Engineer: The target is a hemerythrin-like domain-containing protein from Ignavibacteriota, possibly just one domain of it: MSFINWNEKTTVAVEKIDSQHKTMVDIVNDLYESHSIYSKERIIEILHGLLEDLKFHFFTEEDYMKKYKFPGYISHKLEHDRFIRNFIDYIVKLESGDKEFDIDFLNSFRNWFINHLELNDKKCAIFIKEKEEECA

The starting binder is a nanobody: QVQLQESGGGLVQAGGSLRLSCAASGNKLILYDMGWYRQAPGKEREFVAGIEFPRTDYADSVKGRFTISRDNAKNTVYLQMNSLKPEDTAVYYCAARVYSDEPQYWGQGTQVTVSS

Where do they meet?

Analyst: On the target's helices. Binder CDR1 residues K28, I30 and L31 gather around target H48. In CDR2, F53, P54 and R55 cover a stretch including target F56, F59 and E62. Framework N72 hydrogen-bonds to target E52, and Y99 in CDR3 reaches target R85. Numbering is sequential along each chain, with no antibody scheme. Every structure and binding effect here is a computer prediction rather than a measurement.

Engineer: What happens with L to S at position 31? That leucine rests against target H48, I88 and I91.

Analyst: The variant ranks far lower and has no reliable docked position. Serine is small and polar, so it probably leaves the two isoleucines without a hydrophobic partner.

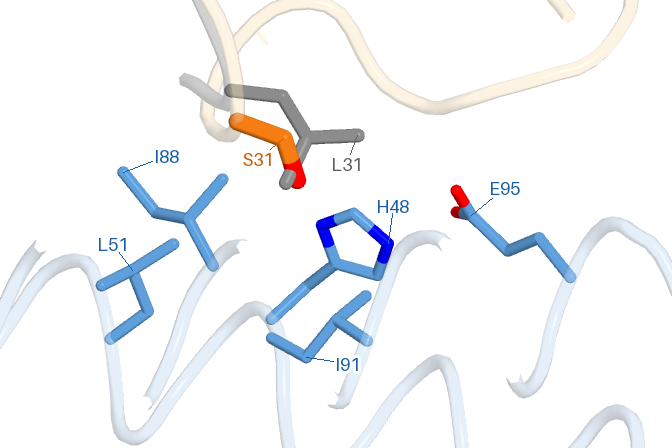
L to S at binder position 31 near target H48, I88 and I91, with the old side chain gray, the new one orange and target residues blue. In every panel, a dashed line is a polar contact in that particular model; the text goes by what most predictions agree on, which may be fewer bonds.

Engineer: In CDR2, P54 lies against target F56 and F59. What about P to L at position 54?

Analyst: Computed binding goes down, and the placement becomes uncertain. Leucine is hydrophobic too, but proline's compact ring also restrains the backbone, which may matter for presenting this loop.

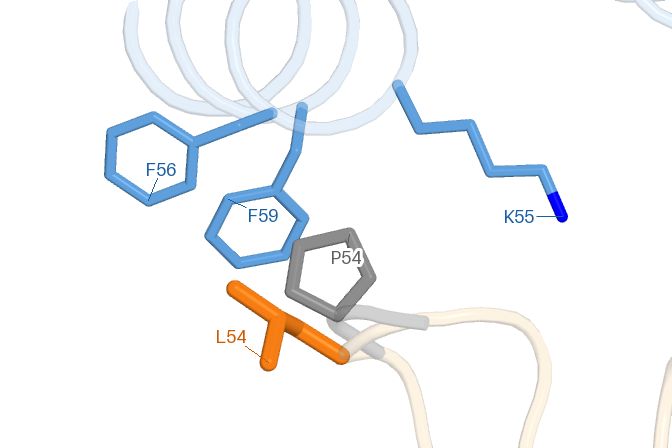
P to L at binder position 54, with target K55, F56 and F59.

Engineer: Y99 touches target R85 and hydrogen-bonds to its backbone. How does Y to S at position 99 fare?

Analyst: It is predicted to be harmless, with no real gain, so tyrosine stays. Serine only grazes R85, which suggests that the tyrosine's contacts add little overall in this design.

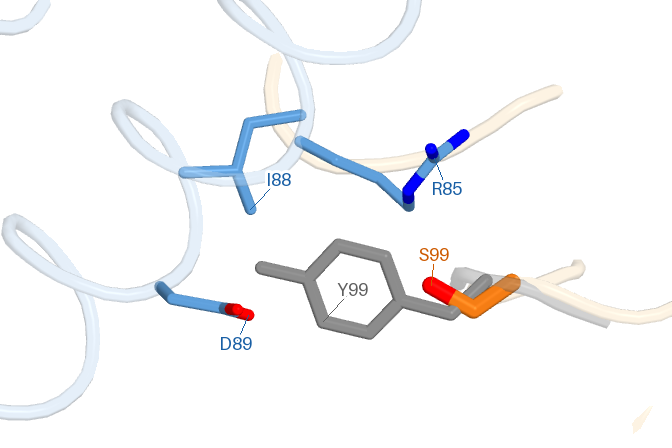
Y to S at binder position 99, with target R85, I88 and D89.

Engineer: Back at the leucine against target H48, I88 and I91, what does L to N at position 31 do?

Analyst: Computed binding drops sharply, with no dependable pose. Asparagine is much nearer leucine's size than serine is, so the shared problem seems to be polarity on a hydrophobic patch.

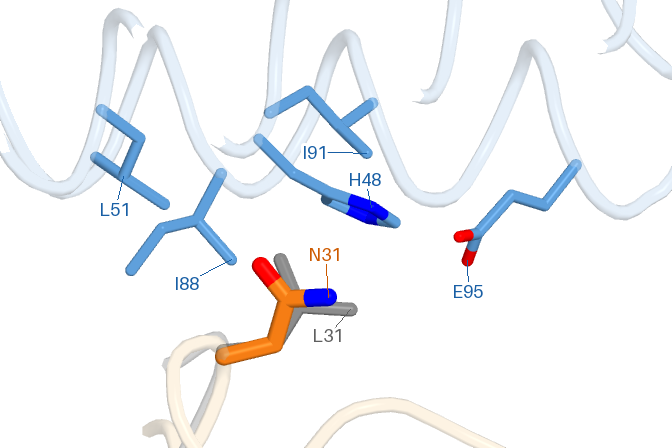
L to N at binder position 31, overlaid on the earlier design's pose, with target H48, I88 and I91.

Engineer: I30 contacts target H48, L51 and E52, and has a backbone hydrogen bond to target K55. What about I to V at position 30?

Analyst: The ranking is about level, and the working design keeps isoleucine. Valine loses L51 but retains the rest, while binder Y99 picks up a hydrogen bond to target D89. Reaching L51 looks dispensable.

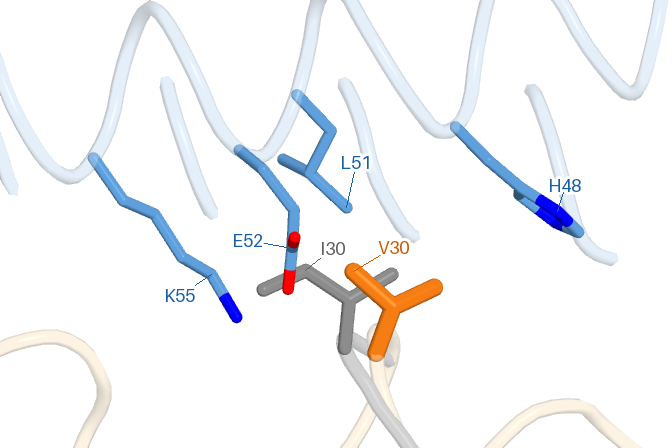
I to V at binder position 30, with target H48, L51, E52 and K55.

Engineer: F53 sits against target E52, K55 and F56. How does F to I at position 53 compare?

Analyst: It ranks lower, and the binder has no clear placement. A flat ring can lie along the carbon portions of glutamate and lysine and meet another ring, which branched isoleucine probably does less well.

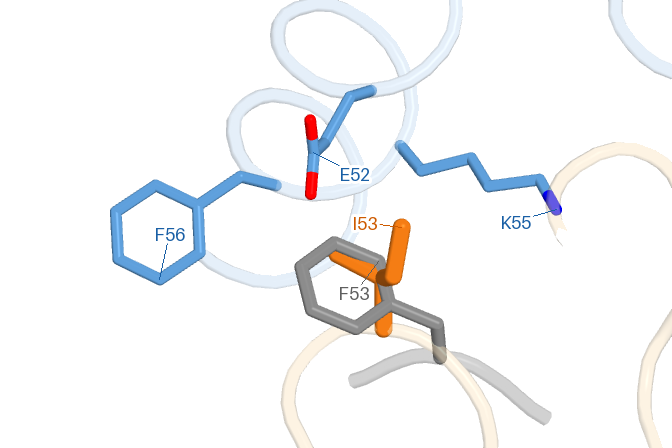
F to I at binder position 53, with target E52, K55 and F56.

Engineer: R55 touches target F59 and forms a salt bridge with E62, but lies near the target's positive K66 and K77. What follows from R to F at position 55?

Analyst: The edit is predicted to be very harmful, leaving no trustworthy pose. Phenylalanine removes the like-charge pairing but cannot form the salt bridge, which may be the greater consideration.

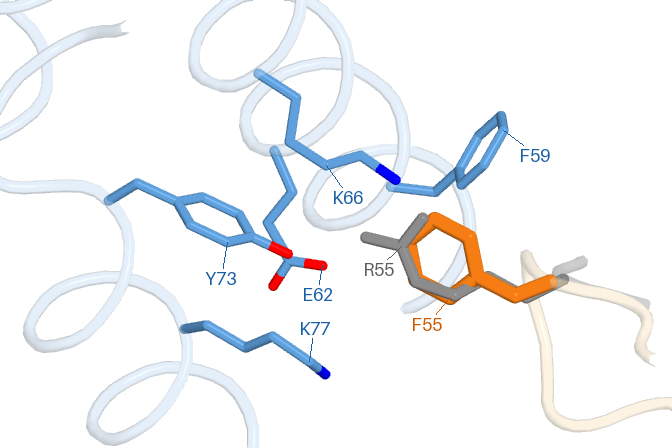
R to F at binder position 55, overlaid on the earlier design's pose, with target F59, E62, K66 and K77.

Engineer: And I to T at position 30, where isoleucine meets target H48, L51, E52 and K55?

Analyst: That ranks higher and becomes the working design. Threonine gives up L51, keeps the E52 contact and the backbone bond to K55, and hydrogen-bonds to H48. Valine has a similar shape and brought no gain, so the hydroxyl is the likely benefit.

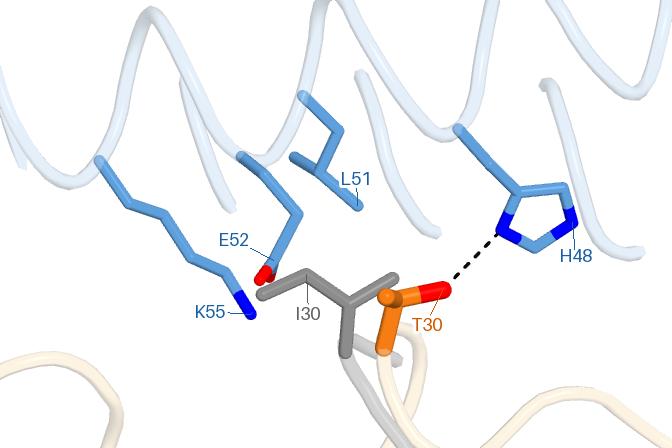
I to T at binder position 30, with target H48, L51, E52 and K55.

Engineer: With T30 in place, Y99 touches target R85 and I88 and hydrogen-bonds to D89. What about Y to F at position 99?

Analyst: Computed binding goes up, and the edit is carried forward. The ring stays against R85 and I88 without the D89 bond, and binder L31 regains a contact with I88 that had lapsed in the working design. The hydroxyl may not have repaid the cost of shedding water. Since serine was tolerated earlier, the ring looks more like a refinement than an anchor.

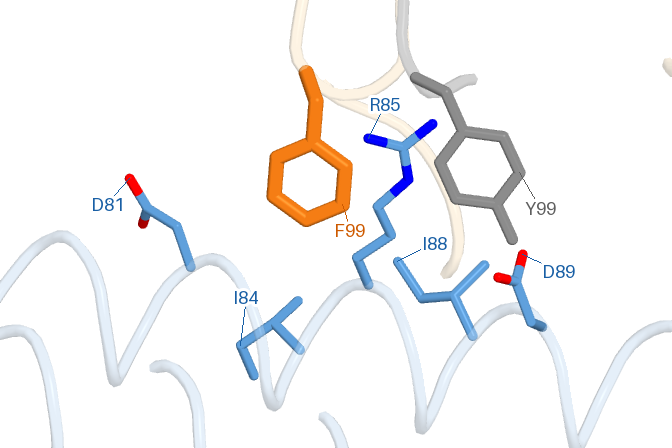
Y to F at binder position 99, with target R85, I88 and D89.

Engineer: T30 hydrogen-bonds to target H48, touches E52 and has the backbone bond to K55. How does T to Y at position 30 do?

Analyst: It ranks far below the working design, and its docking is unresolved. Tyrosine also has a hydroxyl, but at the end of a large ring. Isoleucine, valine and threonine all fit here, so the space probably suits a compact, beta-branched side chain.

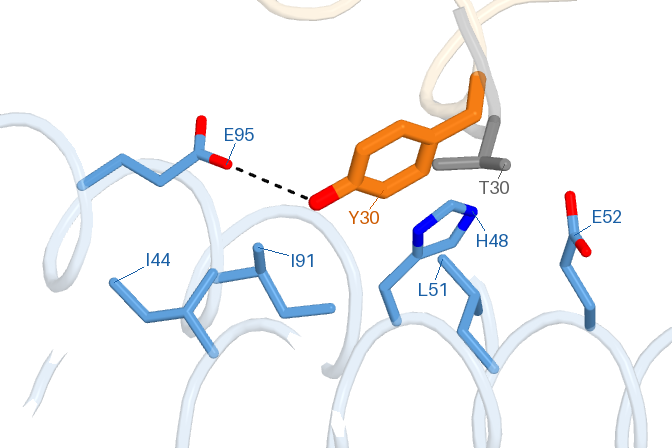
T to Y at binder position 30, with target H48, L51 and E52.

Engineer: V98 in CDR3 has no consistent contact with the target. What comes of V to L at position 98?

Analyst: The edit is predicted to be helpful and joins T30 and F99 in the working design. Leucine reaches target I88. Its extra length probably extends the hydrophobic cover that binder L31 and F99 already give that residue.

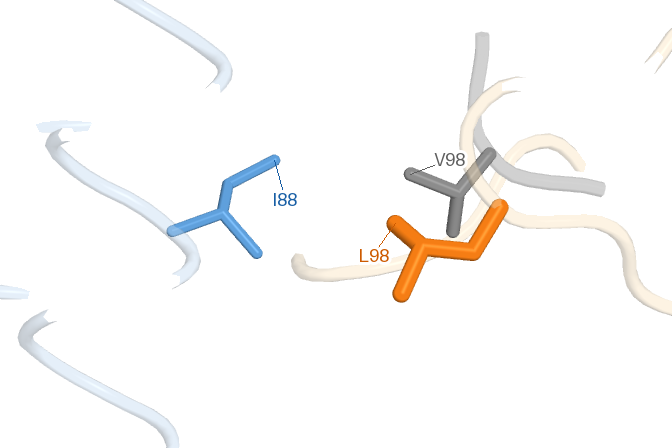
V to L at binder position 98, with target I88.

Engineer: What about P to G at position 54, the proline against target F56 and F59?

Analyst: Computed binding falls steeply, and no pose is well supported. Glycine offers the aromatic rings no side chain and loosens the backbone. Either could contribute, though lost rigidity would also fit the leucine result.

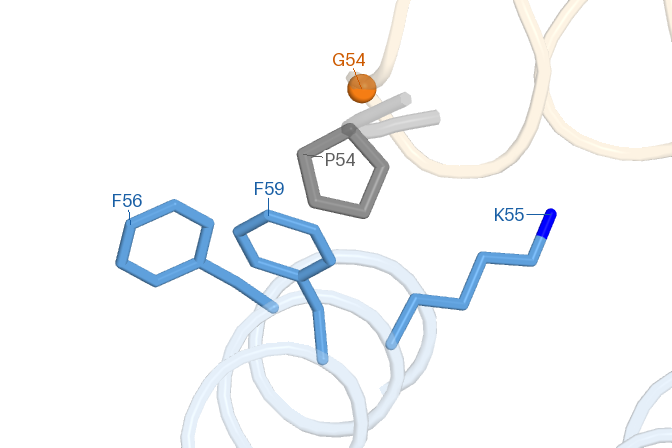
P to G at binder position 54, overlaid on the earlier design's pose, with target K55, F56 and F59.

Engineer: And F to L at position 53, where the ring spans target E52, K55 and F56?

Analyst: This variant ranks much lower. Leucine holds only the E52 contact. Binder R55 also loses its salt bridge to target E62 and moves away from K77, so the ring may help seat the whole loop. Neither aliphatic replacement matches it.

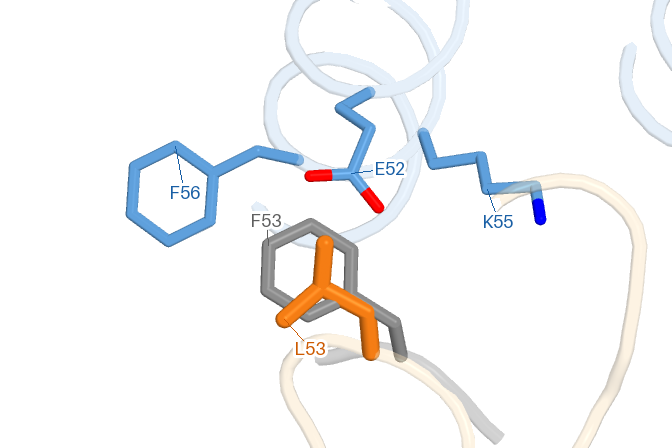
F to L at binder position 53, with target E52, K55 and F56.

Engineer: How does R to W at position 55 fare? Arginine still touches target F59 and pairs with E62, close to K66 and K77.

Analyst: It is predicted to be strongly harmful. Tryptophan keeps the F59 contact, but the salt bridge goes, along with the like-charge pairings. With both aromatic replacements faring badly, the attraction to E62 seems to outweigh repulsion from the lysines.

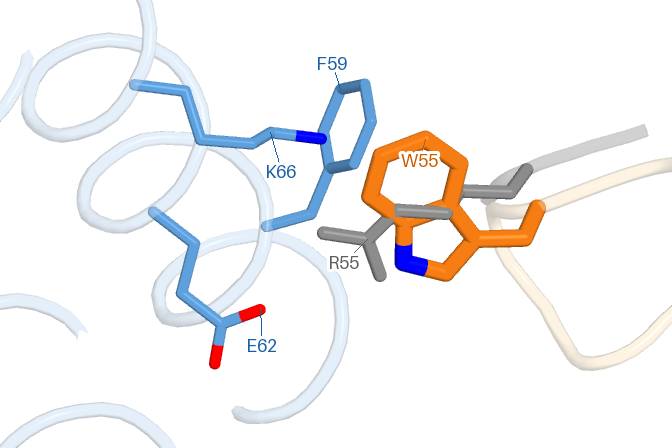
R to W at binder position 55, with target F59, E62 and K66.

Engineer: Proline still rests on target F56 and F59. What does P to L at position 54 do now that T30, L98 and F99 are present?

Analyst: The variant ranks far lower, again without a reliable placement. The edits in the other loops apparently cannot compensate for losing proline's shape and restraint.

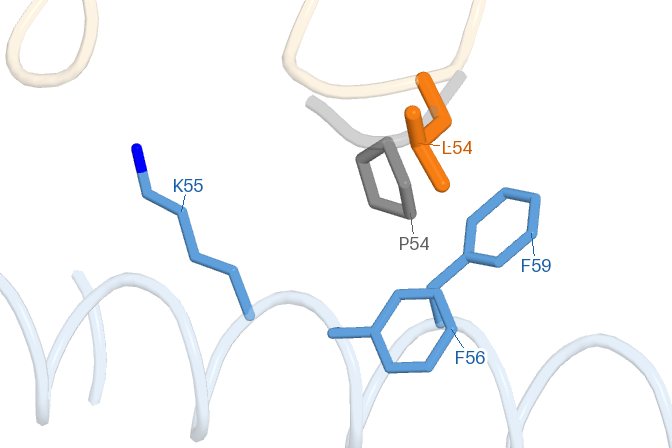
P to L at binder position 54 in the updated working design, with target K55, F56 and F59.

Engineer: Which design comes out best overall?

Analyst: The one with I to T at position 30, V to L at position 98 and Y to F at position 99. It ranks far above the start, and its interface is predicted with confidence. That interface also includes a salt bridge from framework R70 to target E52, which cannot be assigned to any one edit.

Its sequence is: QVQLQESGGGLVQAGGSLRLSCAASGNKLTLYDMGWYRQAPGKEREFVAGIEFPRTDYADSVKGRFTISRDNAKNTVYLQMNSLKPEDTAVYYCAARLFSDEPQYWGQGTQVTVSS

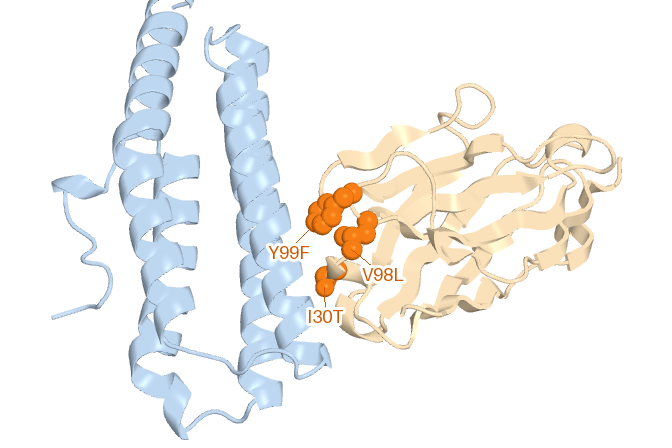
The whole final complex, with the target pale blue, the binder pale orange and the side chains that differ from the start as orange spheres.

Engineer: So what does this target want from a binder?

Analyst: The predictions favor keeping L31, F53, P54 and R55, which appear to carry the interface. That means a hydrophobic side chain against target I88 and I91, an aromatic ring across E52, K55 and F56, a rigid proline against F56 and F59, and a positive charge reaching E62. They also favor a compact hydrogen-bonding residue at binder position 30 for target H48, and hydrophobic L98 and F99 around target I88. Binder K28, R70 and N72 make contacts too, but no variant tests them.

On the binder, the predictions argue against polar residues at 31, a bulky ring at 30, aliphatic replacements at 53, leucine or glycine at 54, and trading the charge at 55 for an aromatic ring.